Side-chain replacements in a nanobody against D-galactonate dehydratase

The target is a bacterial D-galactonate dehydratase: MVVKKGFRAVKLDPFGLARGFISNQDLDLSYDILKALREEFGPDFKILIDVHCRFTPRESLRVATRLAPLDLYWWEEPTSSEREELTNEIAAQCPIPVATGEQYDKIGRFQTLAMGGGVGIFQPEPMSLGGITNTIAVAGIAKANGAWIAPHQSGGPVATAVCLQLAACVDNFLIQEYFDPFNDPWTNDLVTWVPKIDPKNGHLSFPTAPGLGIDLNLDVVREHPYDPNAYLDTSKKGWEKRLGTGKAKKK

The starting binder is a nanobody, numbered sequentially along its chain: QVQLQESGGGLVQAGGSLRLSCAASAADLSKYPVGWYRQAPGKERAAAAAAGLNGYTFAADSVKGRFTISRDNAKNTVYLQMNSLKPEDTAVYYCAAFHPYRPGLAYWGQGTQVTVSS

Structure prediction before any mutation:
Amino acid sequence: MVVKKGFRAVKLDPFGLARGFISNQDLDLSYDILKALREEFGPDFKILIDVHCRFTPRESLRVATRLAPLDLYWWEEPTSSEREELTNEIAAQCPIPVATGEQYDKIGRFQTLAMGGGVGIFQPEPMSLGGITNTIAVAGIAKANGAWIAPHQSGGPVATAVCLQLAACVDNFLIQEYFDPFNDPWTNDLVTWVPKIDPKNGHLSFPTAPGLGIDLNLDVVREHPYDPNAYLDTSKKGWEKRLGTGKAKKK
Amino acid sequence: QVQLQESGGGLVQAGGSLRLSCAASAADLSKYPVGWYRQAPGKERAAAAAAGLNGYTFAADSVKGRFTISRDNAKNTVYLQMNSLKPEDTAVYYCAAFHPYRPGLAYWGQGTQVTVSS
Repeated sequence: MVVKKGFRAVKLDPFGLARGFISNQDLDLSYDILKALREEFGPDFKILIDVHCRFTPRESLRVATRLAPLDLYWWEEPTSSEREELTNEIAAQCPIPVATGEQYDKIGRFQTLAMGGGVGIFQPEPMSLGGITNTIAVAGIAKANGAWIAPHQSGGPVATAVCLQLAACVDNFLIQEYFDPFNDPWTNDLVTWVPKIDPKNGHLSFPTAPGLGIDLNLDVVREHPYDPNAYLDTSKKGWEKRLGTGKAKKK
Repeated sequence: QVQLQESGGGLVQAGGSLRLSCAASAADLSKYPVGWYRQAPGKERAAAAAAGLNGYTFAADSVKGRFTISRDNAKNTVYLQMNSLKPEDTAVYYCAAFHPYRPGLAYWGQGTQVTVSS
């Protein structure tokens, strides 16, 4: 299904319920899942790993070393994000490029990350960071230190429009995460325009209208009020259970 | 542009030792996480040993205590010392260097055959 929709990359968490450490048996399963993706989609397909902070620093390095032959694109949130120096130590040693930053709400944390010199991919979340202006500042910090940005977004079409404007004006923009094909269909009715995936190369189209290139549909907003039970609750048991077919899906 | 060349493979009796070497051109290996991977006939390429930049090392359970990875930065060379060799260690051994910052940039050597006879 992913290739039929024009994607040339997928991001997944293949580690099931593992926390801190992973057994060799469970790691073999993770390897088999990723190998199946590599075989199905070929050598040019990008496979991006989200570790979700689950491993100790040494375990993260051990797992990345075991998986490196599968040609993985990045190693996201490889350990606890409480201290940037832990991530910096991993990045200097990891055989897969390290990505992080989606939980950082201040540009100063990206400066601390940059001072370590090992993280190659900064993932600012524009909605949490204080908008386009602060995200451009993070892109500048990244550029000065040889790093790229790949803004995080897990939201609807407004968040996508913000990230597309950043991609148009930032020259160290690496790749854009896109969840729209997996969202409820009504979320696209919130806005007057949504991007399309070019099936040849997997790139998103850019809007041509002024401003963000979209407007809100207030009638749709009023029809879908906030639901406190509609979010992913990572504190609930079983939220990280593996999905069946290796789909790039978070719930 | 980074090129890796393995050497030191060959035929050895069980219980013997070999030292594999991996010399690099166009890059300073002291700046890269490195590893030795092996592929036995009909098997997937698997990590045998690896070294990071800040003292991290890894050895697969099947070779722990027998294989040691090391660096000689003056020679821009990475070694794999293989002791107490077993027929199960028969494989093509590959040197790898991994770009720490650029996605999709990993460098592999051509491989060197190690054959352990009983």

Every structure and outcome here is computed, and none has been measured in an experiment.

Binder residue N54, in CDR2, rests against target Q93, while F98, in CDR3, lies on target A68 and P95. What do N54T and F98K do together? The pair is predicted to be severely damaging, and no reliable docking emerges. Putting a charge on a nonpolar patch is a plausible cause, though the two replacements cannot be separated.

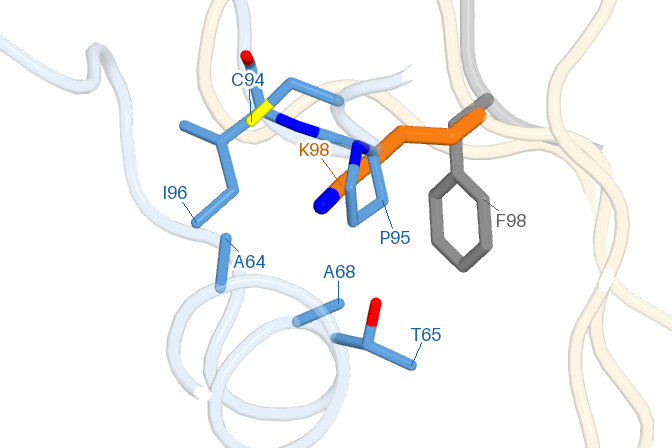
F98K is laid onto the starting pose near target A68 and P95, with the old side chain gray, the new one orange and target residues blue. These views use one predicted model apiece and draw its polar contacts as dashes; the description keeps to bonds found in a majority of the models.

In CDR2, Y56 touches target L61 and hydrogen-bonds to T65, Q93 and the backbone of L61 and R62. How does Y56W fare? It is expected to enhance affinity. Tryptophan gives up those bonds but lies against L61 and Q93, and binder Y101 gains contact with target G120. The broader ring may be worth more here than the hydroxyl. This mutant becomes the baseline, the best design so far, on which further replacements are made.

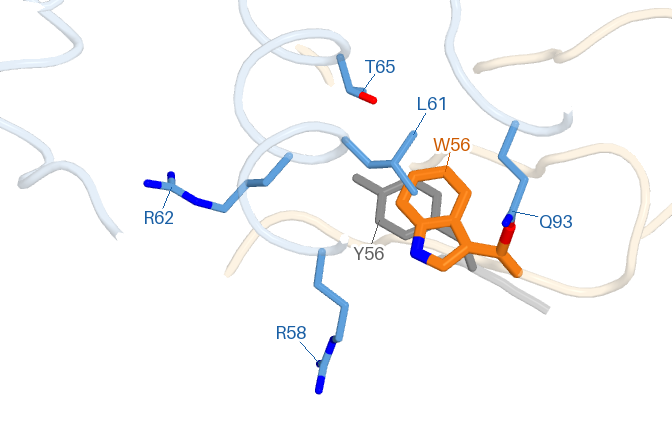
Y56W is shown with target L61, R62, T65 and Q93.

G52 in CDR2 grazes target A92 and Q93. Y101 in CDR3 covers target G117, G118 and G120 and hydrogen-bonds to the G117 backbone. What follows from G52L with Y101S? Predicted affinity falls sharply, and the binder cannot be placed with confidence. Leucine may crowd its neighbors, or serine may be too short to reach the glycine-rich stretch.

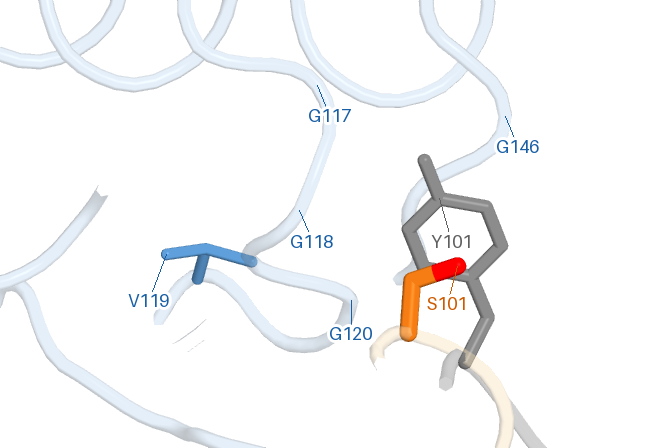
Y101S appears beside target G117, G118 and G120.

Suppose the binder takes G52A instead, along with F58Y, where the CDR2 phenylalanine leans on target R62 and T65. What is the effect? These small additions are predicted to be highly damaging, leaving no dependable binding geometry. Either the methyl or the hydroxyl could be hard to accommodate.

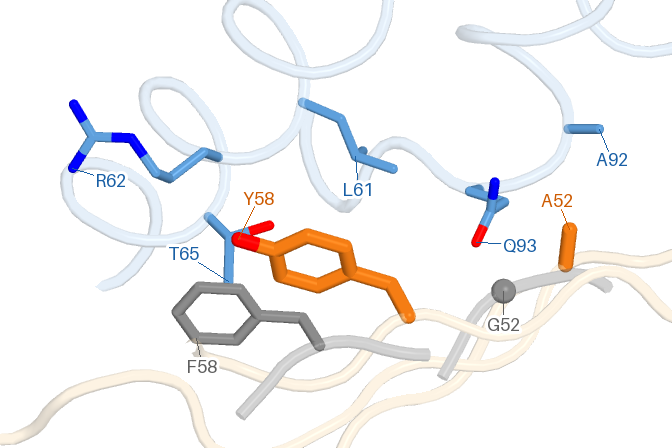
F58Y and G52A are shown with target R62, T65, A92 and Q93.

A50 in CDR2 only brushes target T65, while binder F98 sits on its nonpolar patch and Y101 on the glycine-rich stretch. What about A50L, F98K and Y101V together? A large loss of affinity is expected, with no trustworthy arrangement of the complex. Removing both aromatic rings probably costs packing, although the leucine may contribute.

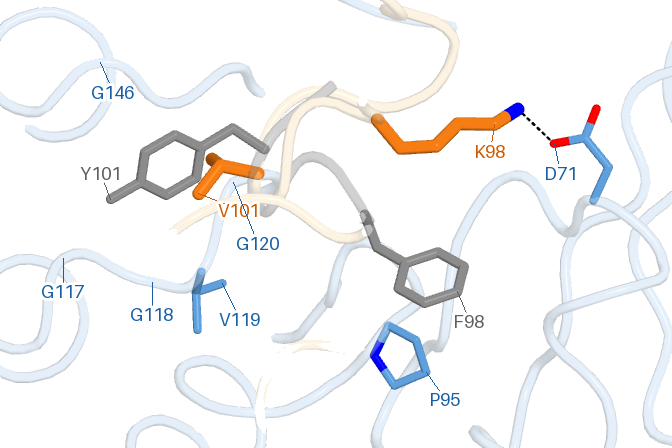
Y101V and F98K appear with target P95, G117, G118 and G120.

P33 in CDR1 nestles against target Q93 and C94. What does P33G do alone? It is predicted to be very damaging. Glycine keeps no stable contact with the target, suggesting that the proline ring supplies important packing and perhaps stiffens its loop.

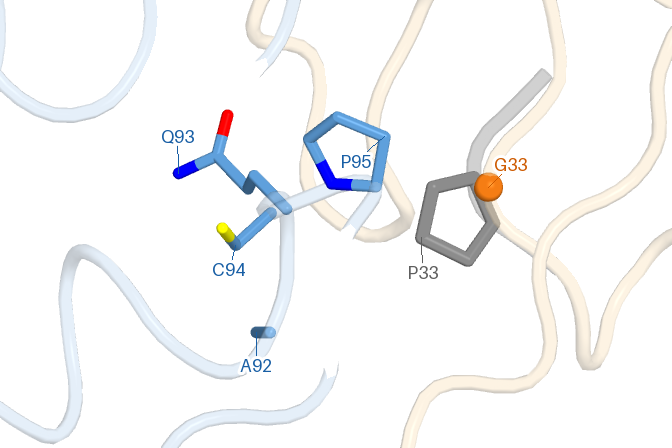
P33G is shown beside target Q93, C94 and P95.

L53 in CDR2 touches target A92, and their backbones share a hydrogen bond. How does L53R fare alongside F58M, at target R62 and T65, and Y101R, at the glycine-rich stretch? The combination is predicted to be advantageous and becomes the baseline. R53 keeps the leucine's contacts and adds hydrogen bonds to the A92 backbone and, through its own backbone, to Q93. M58 rests on T65. R101 bonds to the backbone of target G117, N145 and G146. Arginine's long reach and hydrogen-bond donors suit exposed carbonyls, which may explain the gain, but no single replacement can be credited.

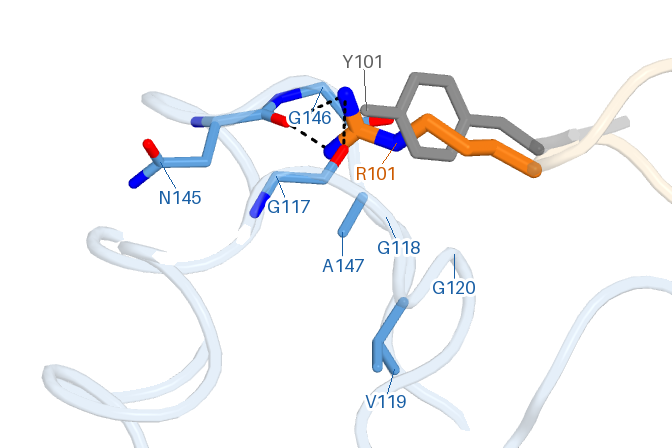
Y101R is drawn with target G117, G118, G120, N145 and G146.

R102 in CDR3 makes only glancing contact with target P97. What comes of R102I? It is predicted to be tolerated, with essentially no change. Isoleucine also just skims P97, so this side chain probably contributes little. The baseline keeps R102.

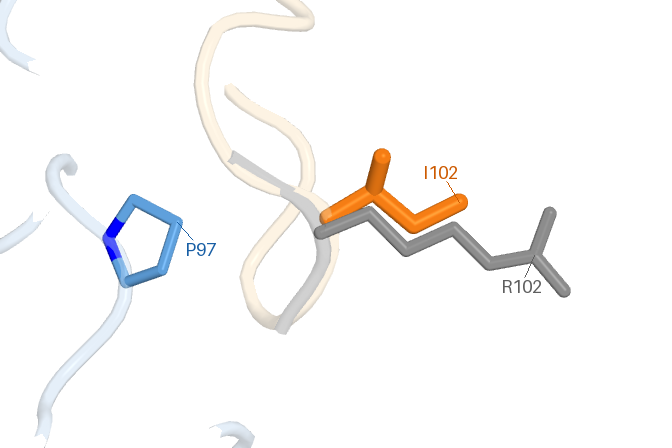
R102I is shown next to target P97.

P103 in CDR3 fits against target Y73, P97 and I121. Binder G52 grazes A92 and Q93, and the backbone of binder N54 bonds to Q93. What happens with G52L, N54Y and P103T? The mutant is expected to reduce affinity greatly, and its position on the target is uncertain. Threonine may suit the hydrophobic patch less well than proline, or the added bulk may disturb CDR2.

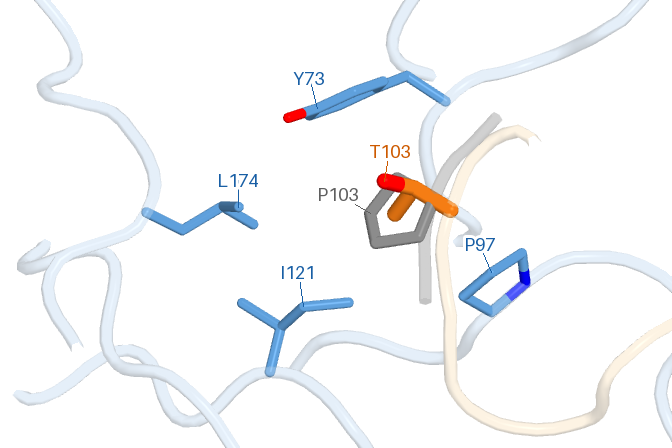
P103T appears among target Y73, P97, I121 and L174.

G104 in CDR3 lightly touches target D71 and Y73. What if G104S accompanies F98Y, at target A68 and P95? The prediction is severe damage, with no convincing docked structure. A hydroxyl may be unwelcome on the nonpolar patch, and serine could restrict a turn that glycine allows.

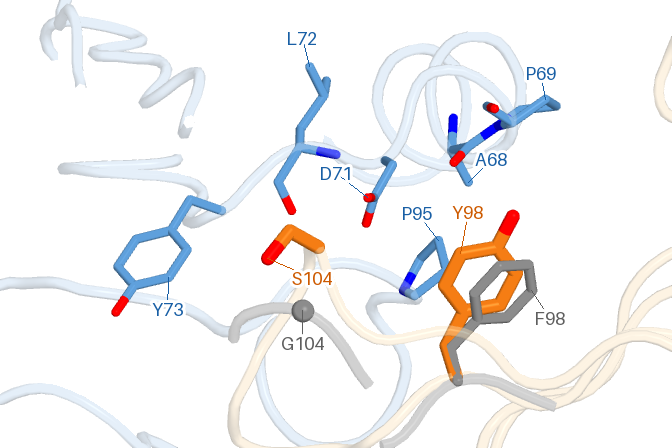
F98Y and G104S are laid onto the baseline pose near target A68, D71, Y73 and P95.

Binder G52 and G104 make only faint contact, with target A92 and Q93 and with D71 and Y73 respectively. How do G52N and G104E perform? Expected affinity drops steeply, and no reliable complex is found. The glycines may matter for loop shape, and glutamate might also be repelled by D71.

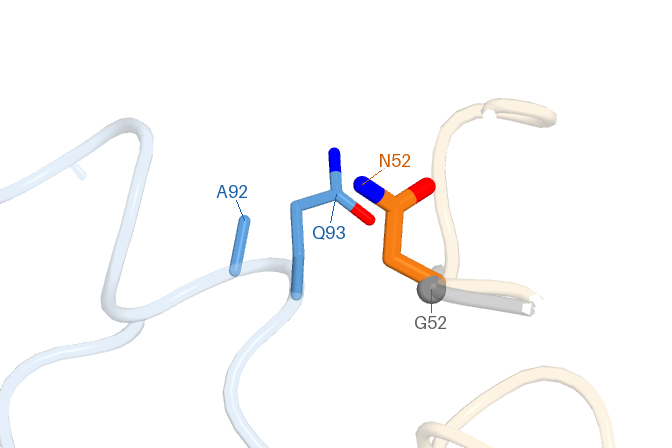
G52N is laid onto the baseline pose beside target A92 and Q93.

P100 in CDR3 skims target A91, P97, V98 and G118, while binder R101 bonds to the target backbone and G52 lies near Q93. What results from G52F, P100A and R101S? Together they are predicted to be strongly damaging. F52 packs against target L61 and Q93, and binder N54, W56 and T57 gain contacts. However, A100 remains marginal, S101 loses the arginine's bonds, and binder P33, E44 and R53 lose interactions with target C94, Y31 and A92 respectively. The binder seems to shift, gaining less than it gives up.

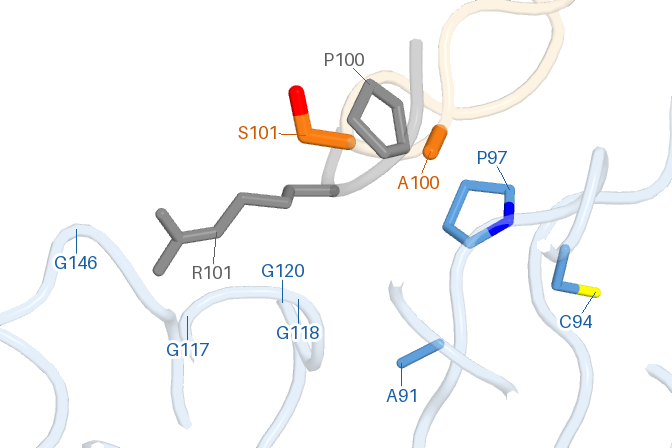
R101S and P100A are shown with target A91, P97, G117 and G146.

G55 in CDR2 brushes target Q93, to which binder N54 bonds through its backbone. What do N54D and G55A do when joined by F98Y on the nonpolar patch? They are expected to reduce affinity substantially. D54 adds a hydrogen bond and packing with Q93, and Y98 stays on A68 and P95, but A55 has no lasting contact. Hydrogen bonds from binder E44 to target Y31 and from binder R101 to target G146 disappear, which may outweigh the local gains.

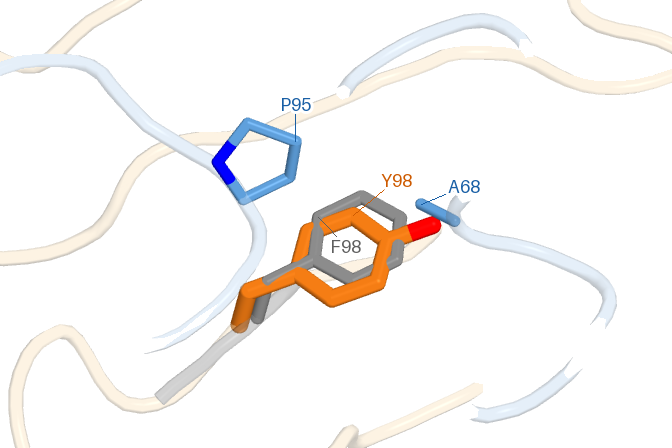
F98Y is drawn against target A68 and P95.

With binder N54 still bonded to Q93, and R101 to the backbone of G117, N145 and G146, what is the effect of N54R with R101K? This pair is predicted to be advantageous and is carried into the baseline. R54 keeps the backbone bond, lies along target A92 and Q93, and forms a salt bridge with E89. K101 bonds to the G117 and N145 backbone and runs across G118, V119 and G120. The salt bridge is a likely contributor, though neither replacement is tested alone.

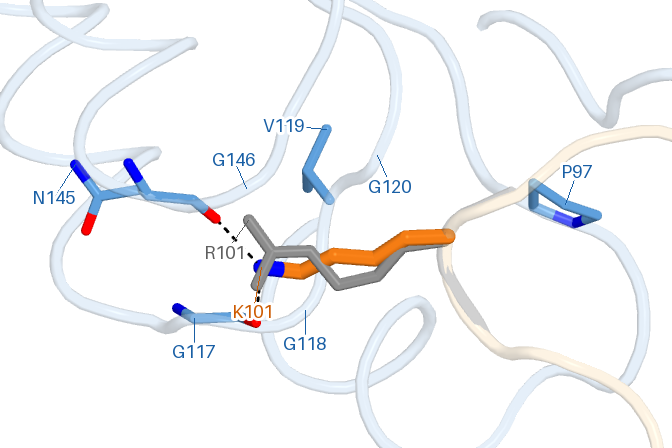
R101K appears with target G117, G118, V119, G120 and N145.

Binder F98 still rests on target A68 and P95. What does F98Y do by itself? It is expected to reduce affinity, so F98 stays. Tyrosine touches the same residues, and the contacts therefore do not explain the loss. Partly burying a hydroxyl without a partner is one possibility.

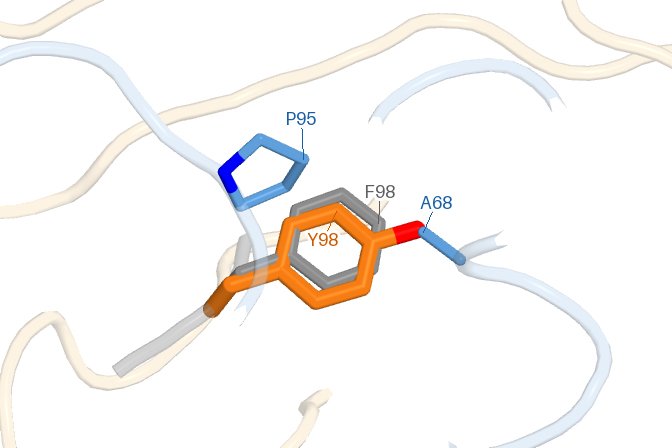
F98Y is shown beside target A68 and P95.

The best design overall carries L53R, N54R, Y56W, F58M and Y101K, has a confidently modelled interface, and is predicted to bind far better than the start: QVQLQESGGGLVQAGGSLRLSCAASAADLSKYPVGWYRQAPGKERAAAAAAGRRGWTMAADSVKGRFTISRDNAKNTVYLQMNSLKPEDTAVYYCAAFHPKRPGLAYWGQGTQVTVSS

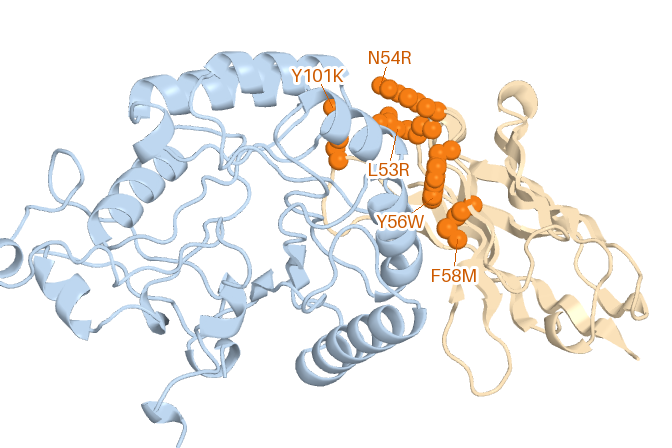
The final complex shows the target in pale blue and the binder in pale orange, with side chains that differ from the start as orange spheres.

Against this target, the predictions favor nonpolar packing combined with long, positively charged side chains. Single replacements give the clearest evidence: proline at binder position 33 against target Q93 to P95, tryptophan at 56 against L61 and Q93, and phenylalanine at 98 against A68 and P95. Combined replacements support arginine at 53 and 54, reaching the target's A92 backbone and E89, and lysine or arginine at 101, bonding to the backbone of G117 and N145. Binder M58 and P103 add packing, as do the untested framework residues Y37, W108 and E44, which also pairs with target K35.

The predictions argue against glycine at binder position 33 and tyrosine at 98. They also suggest avoiding lysine at 98, short side chains at 101, and replacements of G52 or G104, although these appear only alongside other changes.